Designing a nanobody against the ribonuclease VapC

The site considered here, on the ribonuclease VapC from Comamonadaceae, poses a problem of mixed chemistry. Its helices display phenylalanine, leucine and methionine among charged side chains, so a binder must cover nonpolar surface without stranding polar groups away from water. All structures and outcomes below are computational predictions, not measurements.

Target sequence: MASPRRQSSHRPPGKDGHVVLVDTHIISELMRRNPDPKVMEWFGRTPSIAVSVVTVDEIVYELSRRAMQPLRQRFDEFLVNIQILDLDYRIARRAGELRGALAAHGIVRHPSDMHIAATAQVHALTLVTRNVREFENCGIPLLNPYGG

Starting nanobody: QVQLVESGGGLVQAGGSLRLSCAVSGRTFRAVAMGWFRQAPGKEREFVAGIDFFGLEIYVADSAKGRFTISRDNAKNSVYLQMDSLKPEDTALYYCAAGVRPLTKFRLRPESFDYWGQGTQVTVSS

Numbering is sequential along each chain and follows no antibody scheme. Every mutation is in the binder, and the starting nanobody is the first running best.

The first mutant changes F to H at position 29 in CDR1 and F to H at position 53 in CDR2. F29 grazes target G44 and P47, while F53 rests against target F43 and F78. Together, the mutations greatly reduce predicted binding. No reliable pose emerges, but histidine may be too polar for the target's two phenylalanines.

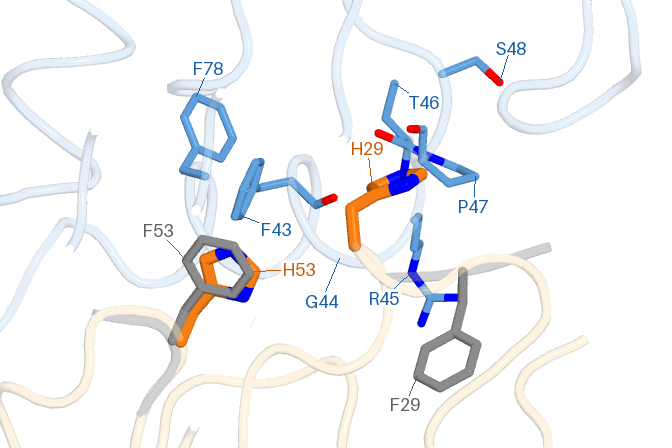
F to H at positions 29 and 53, overlaid on the earlier pose near target F43, P47 and F78, with old side chains gray, new ones orange and target residues blue. Here and below, any dashes link polar atoms that lie close in one sampled model; the description keeps to bonds found in a majority of the models.

The next mutant combines R to S at position 30 with F to R at position 53. Like F53, R30 contacts target F43, and it also hydrogen-bonds to the backbone of target G44, T46 and P47. In the model, the pair appears to compromise binding. The pose is uncertain, and either lost hydrogen bonds or a charge on the aromatic patch could be responsible.

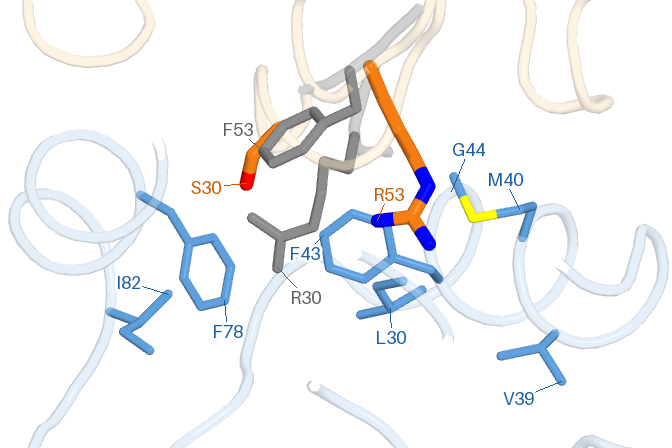
R to S at position 30 and F to R at position 53, overlaid on the earlier pose near target F43, G44 and F78.

In CDR3, P to L at position 102 replaces a ring lying against target P37 and M40. Compared with the running best, this mutant's predicted binding is worse. It cannot be placed with confidence, though proline's compact, rigid shape plausibly suits this spot.

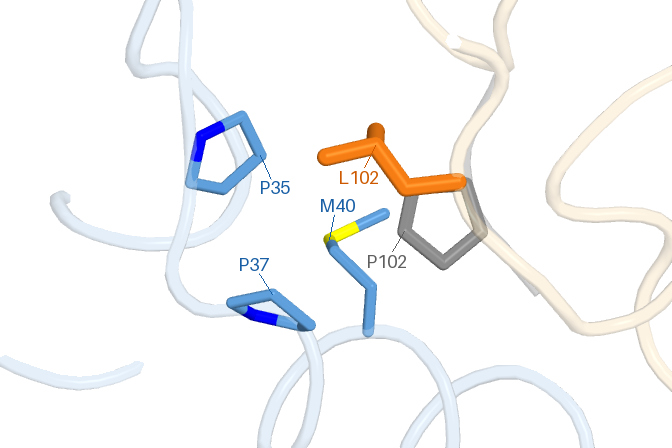
P to L at position 102, beside target P35, P37 and M40.

Another mutant pairs R to W at position 30 with D to S at position 52. R30 lies on target F43, G44 and P47, whereas D52 has no steady contact. The pair greatly boosts predicted binding and gives a new running best. W30 keeps the hydrogen bonds to the target backbone and reaches target I49, F78, N81 and I82, while binder N74 and A75 gain contacts with target E77. Wider nonpolar burial may help, but neither mutation can take the credit alone.

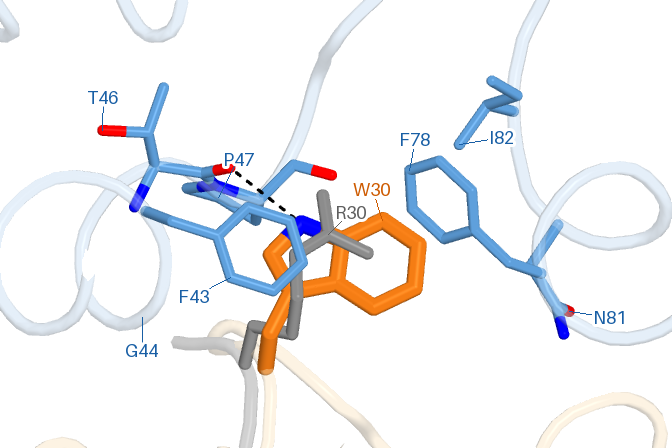
R to W at position 30, among target F43, P47, F78 and I82.

On that background come W to R at position 30, I to T at position 58 and R to G at position 101. W30 covers the patch around target F43, I58 has no lasting contact, and R101 leans on target E41. The computation suggests improved binding, and this mutant becomes the running best. R30 resumes its earlier contacts, T58 and G101 make no steady ones, and the backbone of binder F54 gains a hydrogen bond to target R74. These contacts do not reveal which mutation helps.

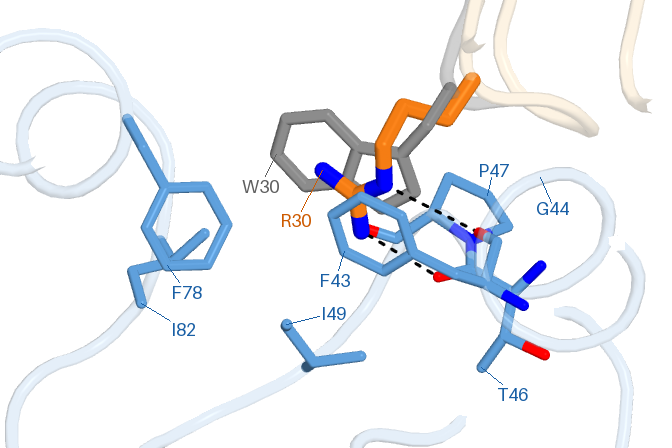
W to R at position 30, near target F43, G44, T46 and P47.

The next mutant carries F to Y at position 53, F to V at position 54 and G to S at position 55. F53 meets target F43 and F78, F54 sits among target L30, M31, L71, R74 and F78, and G55 skims target R74. Its predicted binding is judged far worse. No dependable pose results, but valine probably leaves much of the space around position 54 unfilled.

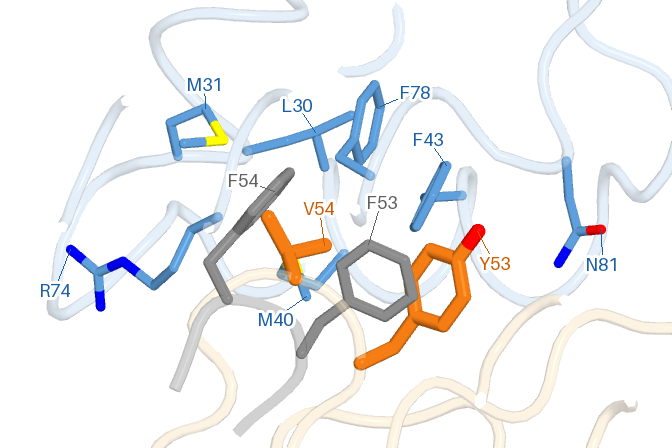
F to Y at position 53 and F to V at position 54, near target L30, M31, F43 and F78.

R to W at position 30 now accompanies L to W at position 56. R30 holds the backbone around target T46, and L56 touches target R33 and L71. In this binder, the pair leaves predicted binding about the same and is not kept. W30 again spreads across more surface and W56 hydrogen-bonds to the backbone of target M31, but binder E57 loses its salt bridge to target R33. Gains and losses may cancel.

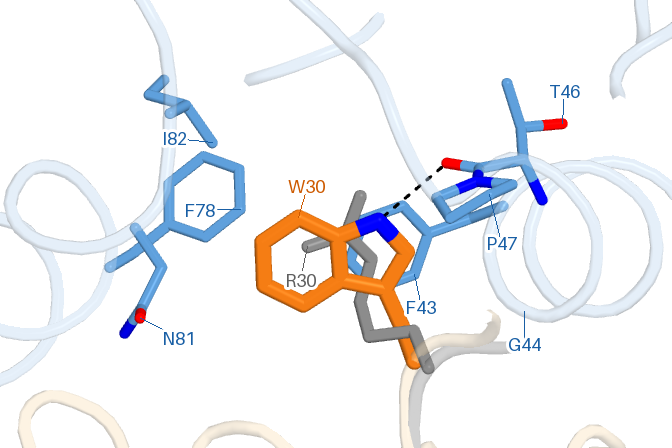
R to W at position 30, beside target F43, P47, N81 and I82.

Made alone, L to W at position 56 replaces the same leucine beside target R33 and L71. It appears neutral in the model, so the running best stands. W56 bonds to the backbone of target M31 and reaches target M68, while the salt bridge again disappears. Comparison with the previous mutant suggests that tryptophan and arginine serve about equally at position 30 here.

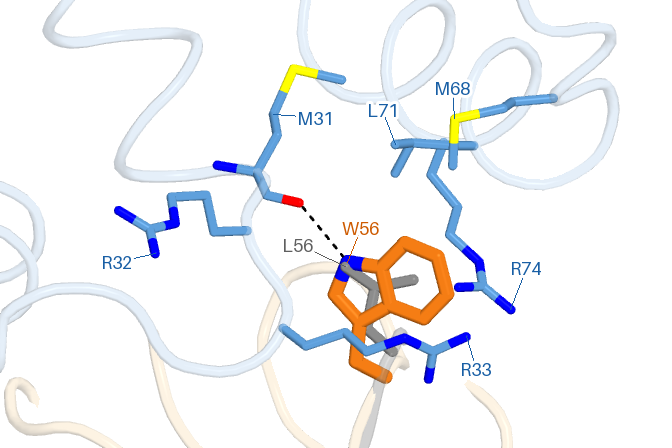
L to W at position 56, near target M31, R33, M68 and L71.

Next come T to R at position 28, S to T at position 52 and R to P at position 109. T28 brushes target R45 and P47, and the others have no steady target partner. Against the running best, computed binding is far worse. R28 remains peripheral, and T52 and P109 make no stable contact. Binder F54 loses its hydrogen bond to target R74 while binder N74 gains one to target E77, which hardly explains so large a loss.

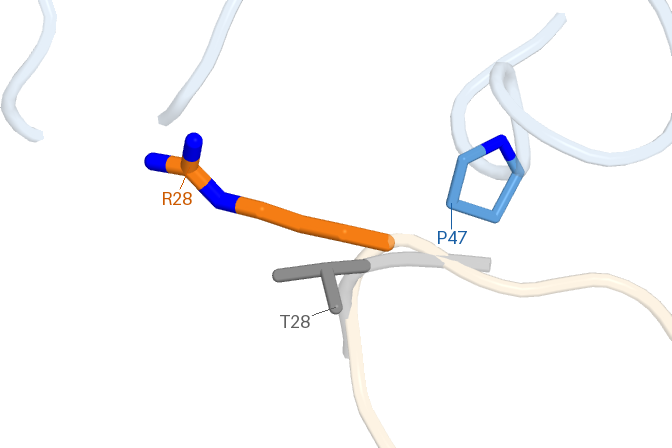
T to R at position 28, beside target P47.

L to R at position 56 puts a charge where leucine meets target R33 and L71. This mutation boosts predicted binding and joins the running best. R56 keeps those contacts, adds target R32 and hydrogen-bonds to the backbone of target M31. Binder E57 trades its salt bridge for a bond to the backbone of target N34, and binder N74 bonds to target E77. Since tryptophan also reaches M31, the benefit probably lies in the wider polar arrangement, despite the like charge of target R33 nearby.

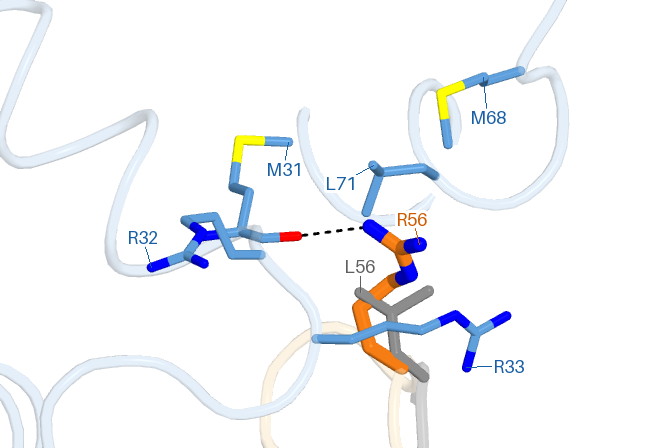
L to R at position 56, among target M31, R32, R33 and L71.

P to R at position 102 exchanges the proline on target P37 and M40 for a long, flexible side chain. In the prediction, this appears to compromise binding. Yet R102 retains both contacts, adds target N34 and P35, and bonds to the P35 backbone. As with leucine, lost loop rigidity may be the cost.

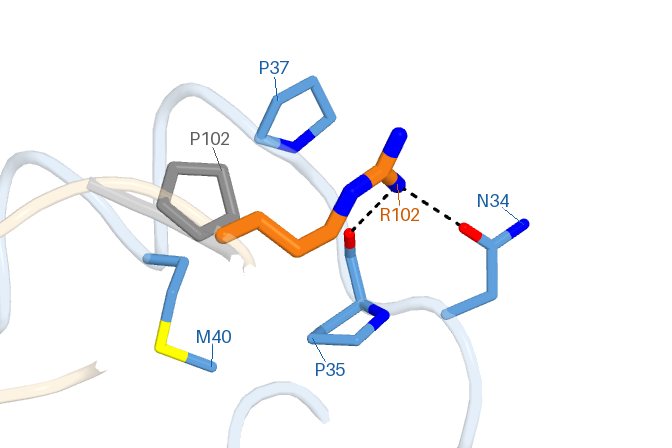
P to R at position 102, near target N34, P35, P37 and M40.

E to L at position 57 replaces the side chain bonded to the backbone of target N34. The mutant's predicted binding is judged far worse. With no trustworthy pose, one can only infer that leucine is a poor match for this polar edge.

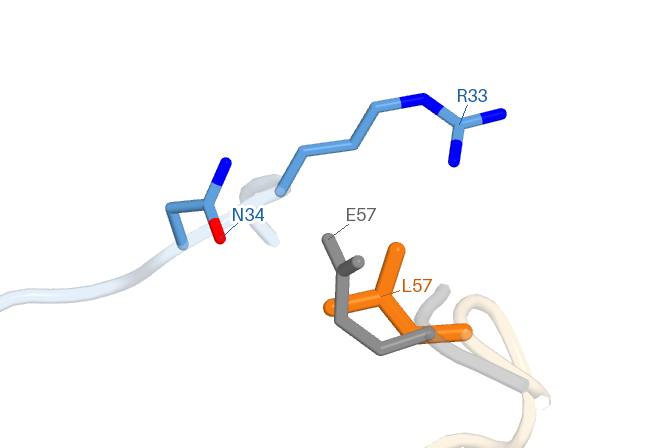
E to L at position 57, overlaid on the earlier pose beside target R33 and N34.

Another mutant joins R to L at position 27, F to W at position 54 and G to S at position 55. R27 and G55 lightly touch target P47 and R74, respectively, while F54 occupies the patch around target L30 and F78. The combination sharply reduces predicted binding. Its pose is unresolved, though a bulkier ring or the loss of glycine's flexibility might distort CDR2.

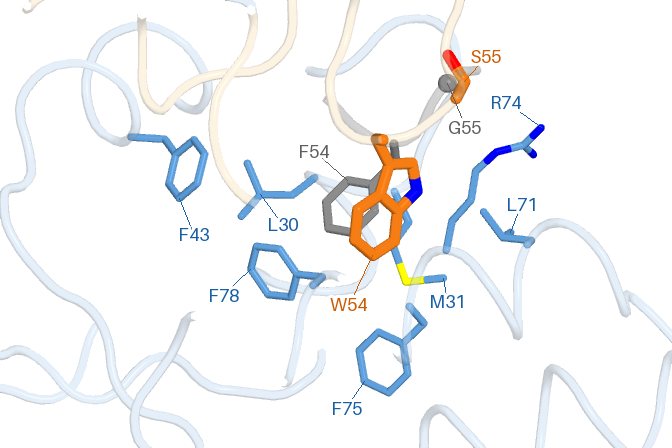
F to W at position 54 and G to S at position 55, near target L30, M31, R74 and F78.

T to R at position 28 is then paired with R to L at position 56. T28 just reaches target P47, and R56 engages target M31, R32, R33 and L71. Modelled binding appears to suffer greatly. L56 gives up M31 and R32, binder E57 loses its bond to target N34, and R28 grazes target R45. The loss exceeds the earlier gain at position 56, so R28 may add a penalty, perhaps through charge repulsion.

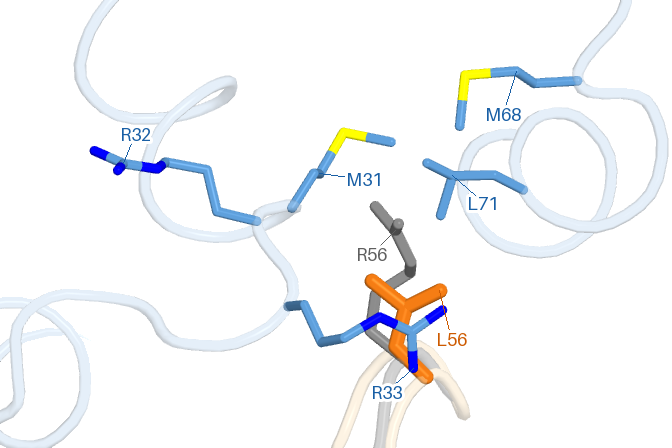
R to L at position 56, beside target M31, R32, R33 and L71.

On its own, F to W at position 54 enlarges the ring lying among target L30, M31, L71, R74 and F78. Set against the running best, its predicted binding is worse. W54 adds target F75 and a bond to the target L30 backbone, while binder E57 switches from target N34 back to R33. The larger ring may disturb the seating of the loop.

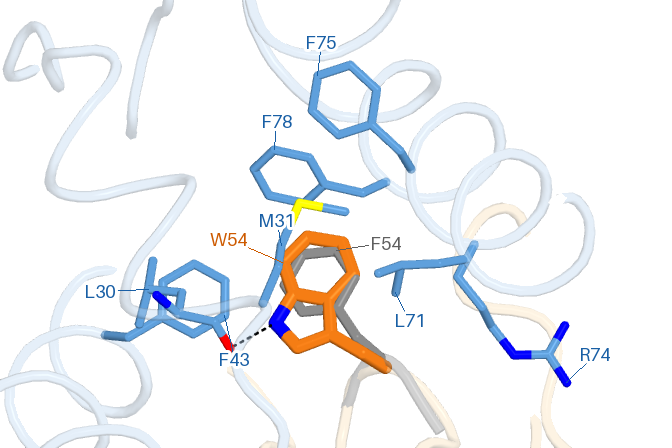
F to W at position 54, among target L30, M31, F75 and F78.

The best design overall carries D to S at position 52, L to R at position 56, I to T at position 58 and R to G at position 101. Its interface is confidently modelled, and its predicted binding is far better than that of the starting nanobody.

Final sequence: QVQLVESGGGLVQAGGSLRLSCAVSGRTFRAVAMGWFRQAPGKEREFVAGISFFGRETYVADSAKGRFTISRDNAKNSVYLQMDSLKPEDTALYYCAAGVGPLTKFRLRPESFDYWGQGTQVTVSS

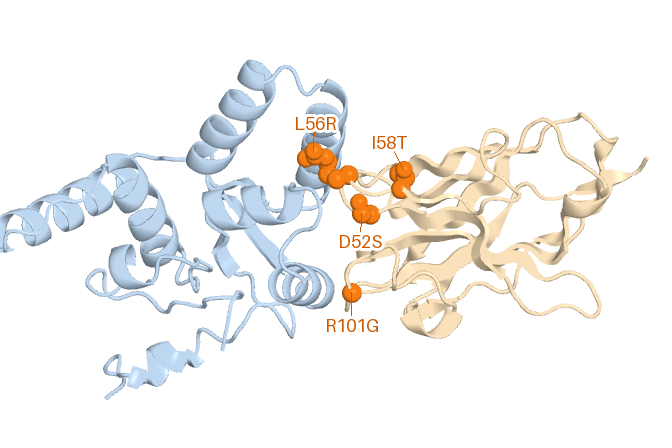
The final complex, with the target pale blue, the binder pale orange and side chains that differ from the start as orange spheres.

For this target, the predictions favor phenylalanines at binder positions 53 and 54, covering the nonpolar surface around target F43, F78 and L30. Position 30 suits arginine or tryptophan, both of which combine packing with hydrogen bonds to the target backbone. At the polar edge, the preference is for arginine at 56 and glutamate at 57, and in CDR3 for proline at 102. The predictions argue against tryptophan at 54, leucine at 57, and leucine or arginine at 102. Less certainly, because they occur only alongside other mutations, polar replacements at 53, serine at 55 and arginine at 28 are also disfavored.